The starting design is a 70-residue minibinder that lays two helices against an excisionase family DNA binding protein from Verrucomicrobiaceae.

Target: MPPIRNIEPQNTMEHTEDRLISLAQAGERLSLSKRAIYRLIAKGDLPRPVKVGGATRLYASDITHYLVNLKSARK

Starting design: MSEKEAEEIYERFYEQFERHYARYQEAMRRAPDPEERRRILEAFLNIIDALLDELEAEIARREAESKKKG

The two are predicted to dock like this:
């Protein structure tokens, strides 16, 4: 059996019921300004947003994954 | 301001962000030491902050112009 490449924290979370959110909504969830959200994206702490109909969006799961990563890294 | 006008402004910003991000990633891949990496990050974040300032100013101008015309 070949080694499993999925050693990252379960890349299966919330792909089935995900939704798109605005960067303002991402900021509300994290208590950060839209400016701060773009800075997190620039640092690589959040993924690059997608464009949908010319609108810049993140997936709600991107925020969840970010929080999980923060919790994991504090140890 | 119309939804189409807002989309155009954000699209221009996103294109500029993507170009700077790609250059930043390439510079980071080539940077050999922590001091140079820190400078590259600071420069990139300053550029992104300037782009965000321009975006916010352009939105504010368009909103003010719409009120005068309306």
């Amino acid at each position: 059996m070949p080694p499993i490449r999925n050693i990252e924290p379960q890349n299966t979370m919330e792909h089935t019921e995900d939704r798109l959110i605005s960067l303002a909504q991402a900021g509300e969830r994290l208590s950060l300004s839209k400016r701060a959200i773009y800075r997190l994206i620039a640092k690589g702490d959040l993924p690059r947003p997608v464009k949908v109909g010319g609108a810049t969006r993140l997936y709600a799961s991107d925020i969840t994954h970010y929080l999980v990563n923060l919790k994991s890294a504090r140890k | 301001m119309s939804e189409k006008e807002a989309e155009e402004i954000y699209e221009r910003f996103y294109e500029q962000f993507e170009r700077h991000y790609a250059r930043y990633q390439e510079a980071m891949r080539r940077a050999p030491d922590p001091e140079e990496r820190r400078r590259i990050l600071e420069a990139f974040l300053n550029i992104i902050d300037a782009l965000l300032d321009e975006l916010e100013a352009e939105i504010a101008r368009r909103e003010a112009e719409s009120k005068k015309k309306g």

On the binder's first helix, Phe13 rests on the target's Tyr38, Phe17 on Ile41 and Ala42, and Tyr21 on Arg48. On its second helix, Phe44 and Ile48 cover the target's Ala42, while Asp49 and Asp53 form salt bridges to Arg35, with Asp49 also reaching Arg39. All structures and binding outcomes here come from computer prediction, and none is measured. Each trial is compared with the parent, the best design up to that point.

The first trial changes the binder's glutamate 8 to alanine and tyrosine 14 to glutamine. Glu8 has no lasting target contact, while Tyr14 lies against the target's Pro49 and Lys51 and hydrogen bonds to the Pro49 backbone. Computed binding is about level, so the parent stays. Gln14 hydrogen bonds to the target's Tyr38 and touches Thr56, Ala8 makes no contact, and the binder's Glu18 loses its salt bridge to Arg48. Gains and losses may roughly cancel.

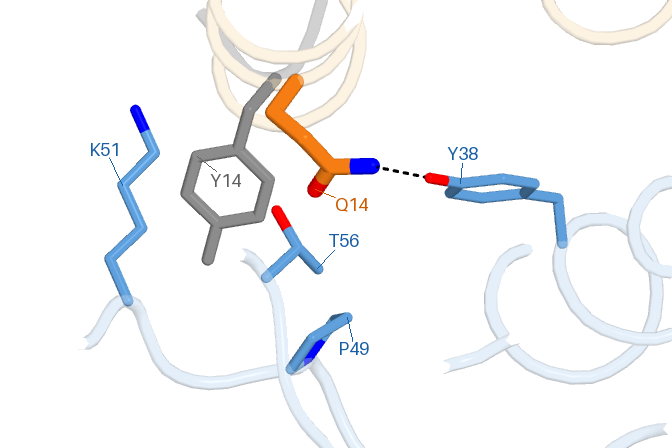
Tyrosine 14 to glutamine near the target's Tyr38, Pro49, Lys51 and Thr56, with the old side chain gray, the new one orange and target residues blue. In every panel, a dashed line is a polar contact in that particular model; only those that persist from model to model count as bonds in the text.

The next trial pairs tyrosine 14 to asparagine with leucine 41 to histidine. Tyr14 again starts against the target's Pro49 and Lys51, and Leu41 has no stable partner. Computed binding goes up sharply, and this design becomes the parent. Asn14 hydrogen bonds to the target's Tyr38, while His41 bonds to the Ala42 backbone and leans on Lys43. The binder's Gln25 also gains a hydrogen bond to Arg48. Histidine offers a polar ring where leucine could form no such bond, which may help, but the credit cannot be divided between the substitutions.

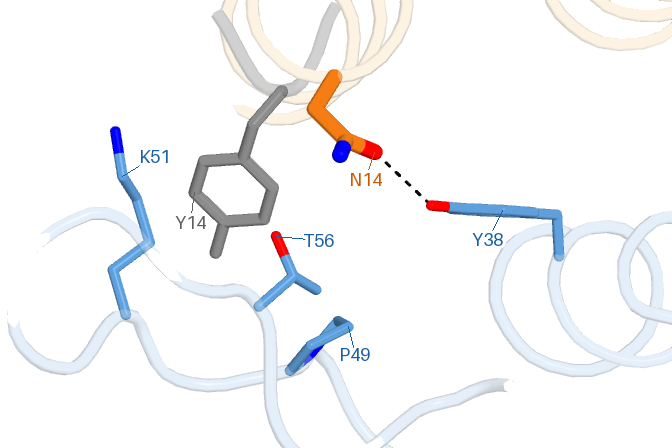
Tyrosine 14 to asparagine, with the target's Tyr38, Pro49, Lys51 and Thr56.

Phenylalanine 13 to isoleucine is then tried with asparagine 14 to lysine. Both old residues engage the target's Tyr38, one by packing and one by a hydrogen bond. The variant ranks far worse, and the model cannot place it reliably. Losing the aromatic ring could be responsible, as could bringing a positive charge near the target's Lys51.

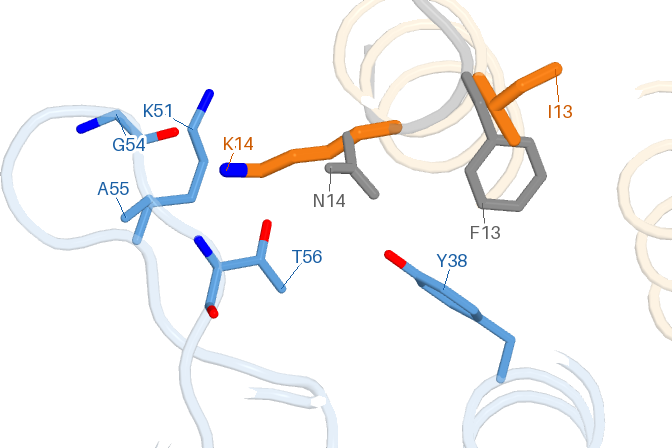
Asparagine 14 to lysine and phenylalanine 13 to isoleucine, overlaid on the parent's pose near the target's Tyr38, Lys51 and Thr56.

Leucine 52 to isoleucine alters a side chain that sits against the target's Arg35 and Tyr38. The design underperforms badly in silico, with no dependable binding pose. The two residues are equal in size, but isoleucine branches closer to the backbone and suits helices less well, so shape probably matters here.

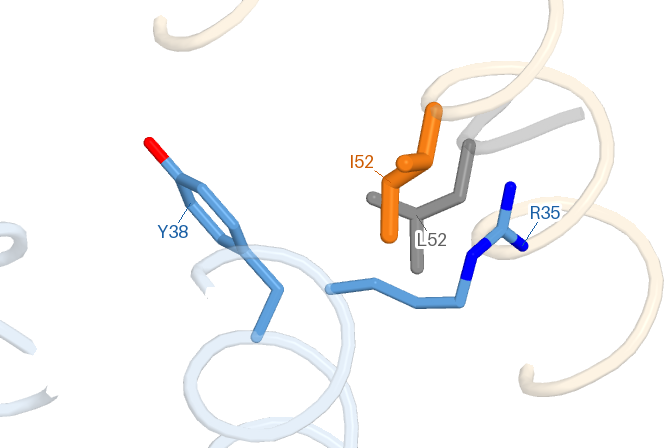
Leucine 52 to isoleucine beside the target's Arg35 and Tyr38.

Glutamate 56 to tyrosine replaces a residue that, in this parent, lies along the target's Arg35 and forms a salt bridge with it. Computed binding drops steeply, and the binder's placement becomes uncertain. An aromatic ring can stack on arginine, but apparently does not make up for the negative charge.

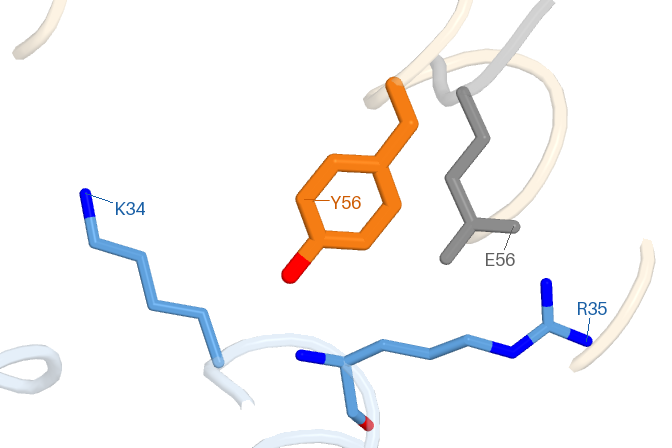
Glutamate 56 to tyrosine near the target's Lys34 and Arg35.

The following trial combines glutamine 25 to leucine with leucine 45 to tryptophan. Gln25 hydrogen bonds to the target's Arg48, and Leu45 covers Ala42 and Lys43. The modelled interface deteriorates severely, leaving no trustworthy pose. Leucine cannot keep the hydrogen bond and tryptophan may crowd the target's helix, so either could be the cause.

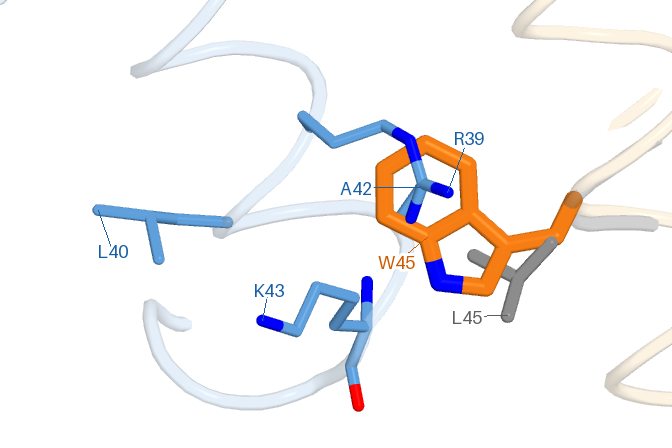
Leucine 45 to tryptophan, overlaid on the parent's pose by the target's Arg39, Ala42 and Lys43.

Aspartate 49 to asparagine changes the residue that bridges the target's Arg35 and Arg39. This ranks much worse, and the prediction settles on no clear arrangement. Asparagine keeps almost the same shape without the charge, which suggests that these arginines need an acidic partner.

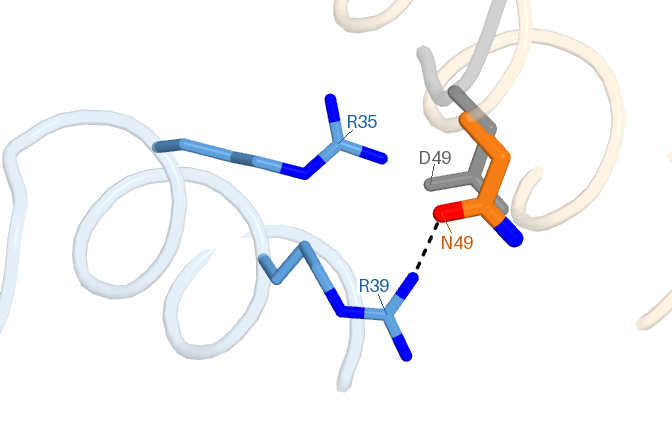
Aspartate 49 to asparagine, with the target's Arg35 and Arg39.

Asparagine 14 to leucine is tried alone, at the position that hydrogen bonds to the target's Tyr38. Computed binding falls a long way, and the pose is unreliable. Leucine is similar in size but nonpolar, so losing the amide is a likely reason. Since tyrosine and glutamine both give well-defined complexes in earlier designs, the site may prefer a side chain that can hydrogen bond.

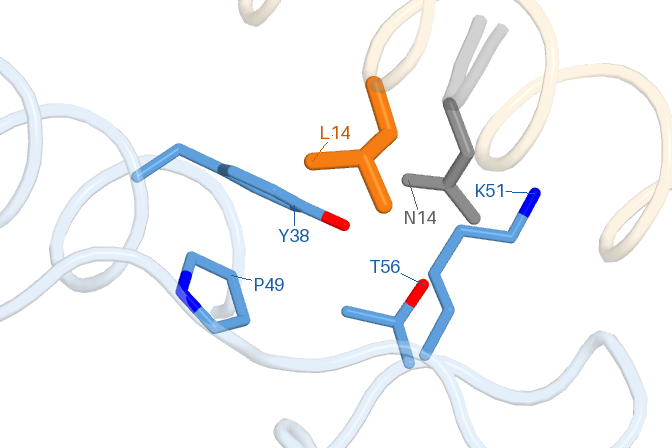
Asparagine 14 to leucine among the target's Tyr38, Pro49, Lys51 and Thr56.

Tyrosine 21 to glutamine replaces the ring resting on the target's Arg48. The variant underperforms in silico. Gln21 still touches Arg48, but the binder's His41 loses its bond to the Ala42 backbone, while Phe17 moves into contact with Ala42. A broad ring probably supports the arginine, and the binder's seating, better than a flexible chain does.

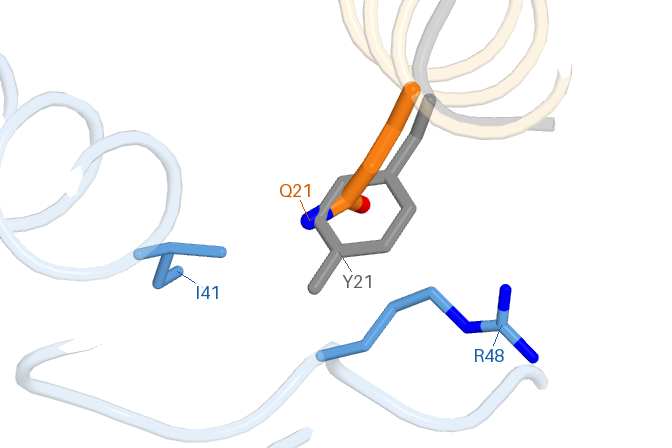
Tyrosine 21 to glutamine next to the target's Ile41 and Arg48.

Tyrosine 21 to methionine comes next, together with leucine 45 to tyrosine. The old residues contact the target's Arg48 and its Ala42 and Lys43, respectively. The pair ranks far below the parent. Met21 keeps touching Arg48, and Tyr45 retains leucine's partners while adding a hydrogen bond and packing with Arg39, which the binder's Asp49 no longer lies against. Losing the ring at 21 or disturbing Asp49 may outweigh the added contacts.

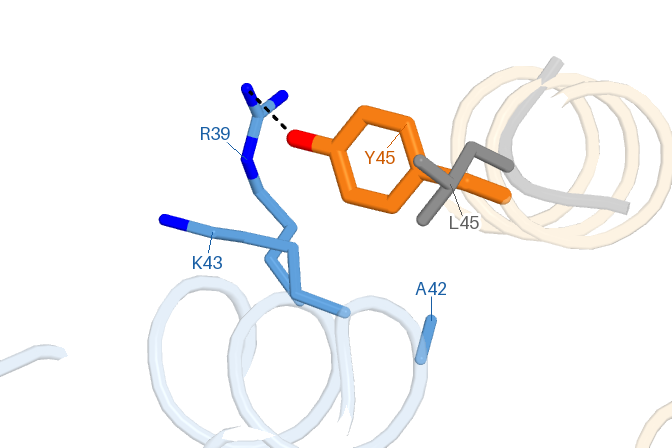
Leucine 45 to tyrosine, with the target's Arg39, Ala42 and Lys43.

Another trial joins glutamine 25 to serine with glutamate 56 to phenylalanine, changing partners of the target's Arg48 and Arg35. Computed binding goes down heavily, and no convincing complex emerges. Serine may be too short to reach Arg48, though the earlier tyrosine result suggests that losing the acid at 56 could be enough.

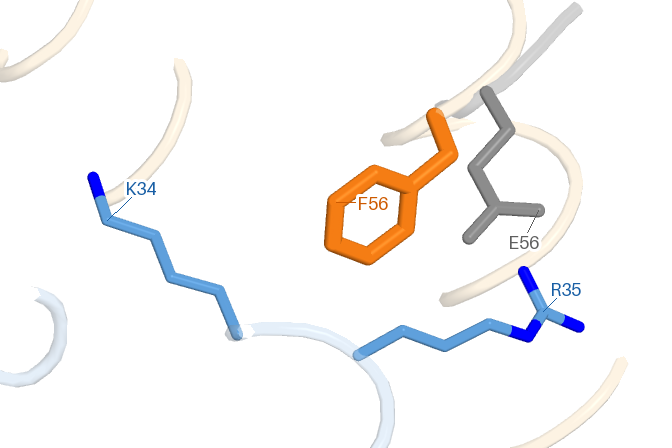
Glutamate 56 to phenylalanine near the target's Lys34 and Arg35.

Glutamate 56 to methionine puts a flexible, neutral chain in place of the salt bridge to the target's Arg35. The design underperforms by a wide margin in silico, and its position on the target is unresolved. Tyrosine, phenylalanine and methionine all lack the charge, making that a likelier explanation than ring bulk.

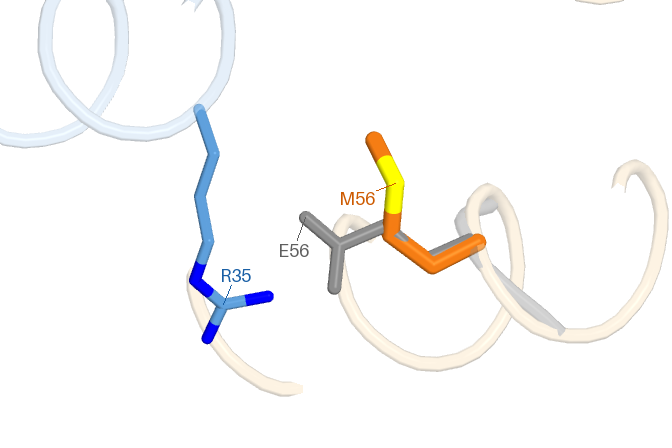
Glutamate 56 to methionine, overlaid on the parent's pose beside the target's Arg35.

Histidine 20 to asparagine changes a first-helix residue with no persistent target contact. The variant outperforms the parent in silico and takes its place. Asn20 does not engage the target either, so the contacts leave this gain unexplained.

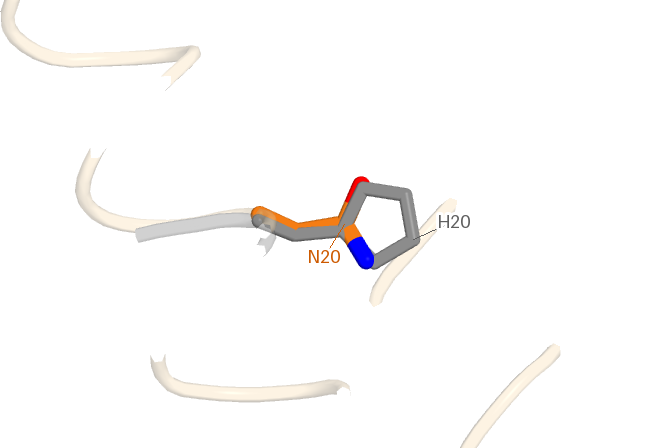
Histidine 20 to asparagine, with no target residue close enough to draw.

Tyrosine 21 to arginine returns to the ring on the target's Arg48. The modelled interface deteriorates markedly. Arg21 still contacts Arg48 but sets one positive charge beside another, and the binder's His41 again loses its backbone bond. Repulsion probably adds to the cost of removing the ring.

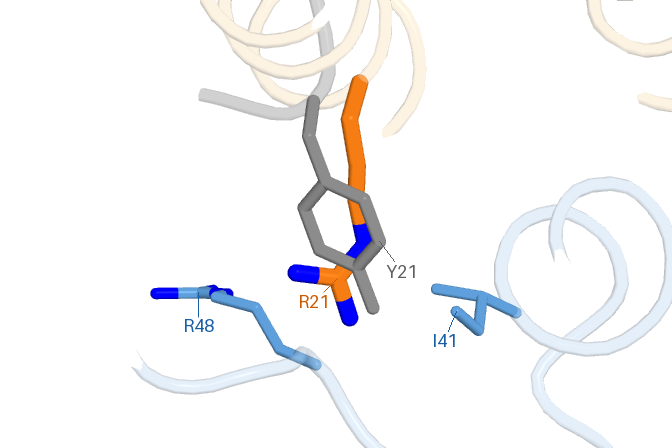
Tyrosine 21 to arginine by the target's Ile41 and Arg48.

Glutamate 18 to methionine replaces a residue that forms a salt bridge with the target's Arg48. Computed binding rises substantially, making this the new parent. Met18 packs against Arg48 and Pro49, and the binder's Gln25 gives up its hydrogen bond to Arg48. Covering the proline and the arginine's hydrocarbon stem is plausibly worth more than an ion pair that competes with water. Unlike Arg35, this arginine seems to suit nonpolar packing.

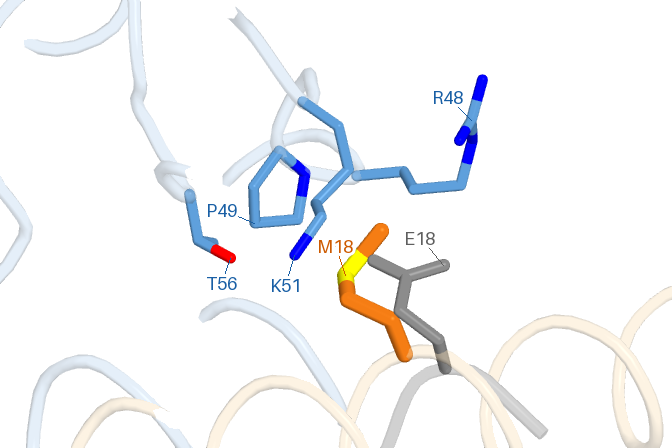
Glutamate 18 to methionine, with the target's Arg48, Pro49, Lys51 and Thr56.

Tyrosine 21 to valine is paired with leucine 52 to tyrosine. Tyr21 now touches the target's Ile41 as well as Arg48, and Leu52 lies on Arg35 and Tyr38. The variant ranks much worse. Val21 reaches only Arg48, while Tyr52 keeps leucine's partners, extends to Lys34 and bonds to the Arg35 backbone. The binder's Glu11 picks up Ala55 and Thr56, but His41 loses its bond to Ala42. A smaller residue on one helix and a larger one on the other may tilt the binder, though neither effect is isolated.

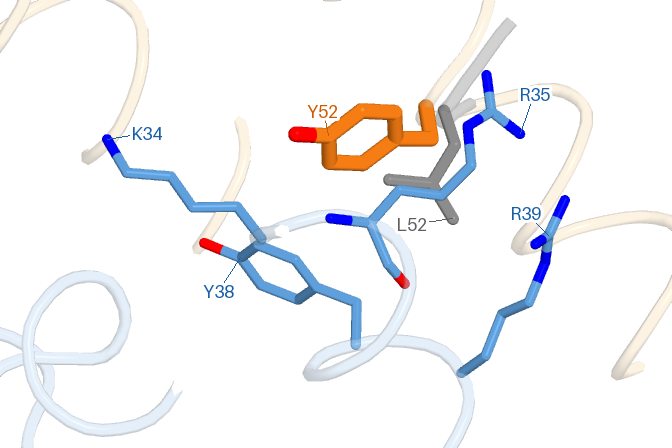
Leucine 52 to tyrosine among the target's Lys34, Arg35, Tyr38 and Arg39.

The best design overall carries tyrosine 14 to asparagine, glutamate 18 to methionine, histidine 20 to asparagine and leucine 41 to histidine. It ranks far better than the start, and its interface is predicted with confidence.

Final design: MSEKEAEEIYERFNEQFMRNYARYQEAMRRAPDPEERRRIHEAFLNIIDALLDELEAEIARREAESKKKG

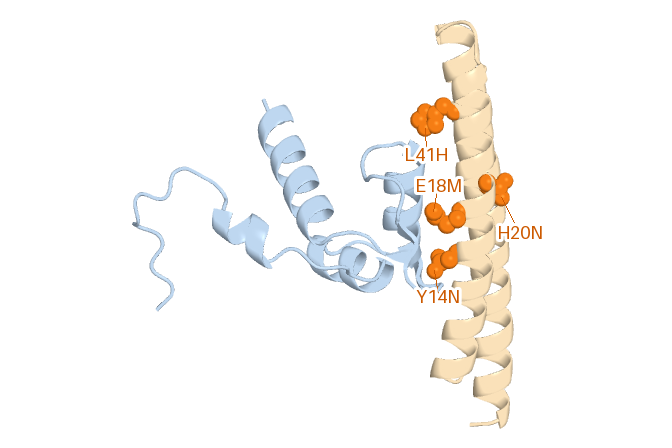
The final complex, with the target pale blue, the binder pale orange and side chains that differ from the start as orange spheres.

Against this target, the predictions favor acidic residues facing Arg35 and Arg39, especially at binder positions 49 and 56, alongside the untested Asp53. Around the target's Tyr38, they favor a small hydrogen-bonding amide at 14 and leucine at 52, with Phe13 and Phe17 also packing there. At the target's Arg48, Pro49 and Ile41, they favor nonpolar cover from Met18 and the ring of Tyr21. The best design meets the target's Ala42 with Phe44, Leu45 and Ile48, and its backbone with His41, although none of these is tested alone.

The predictions argue against neutralizing the binder's 49 or 56, placing a positive charge beside the target's Arg48, removing the ring at 21, or putting leucine at 14 or isoleucine at 52. Aromatics at 45 and 52 also fare poorly, though only in combination with other substitutions. Added contacts alone do not ensure better computed binding: charge and shape have to suit each patch of the target.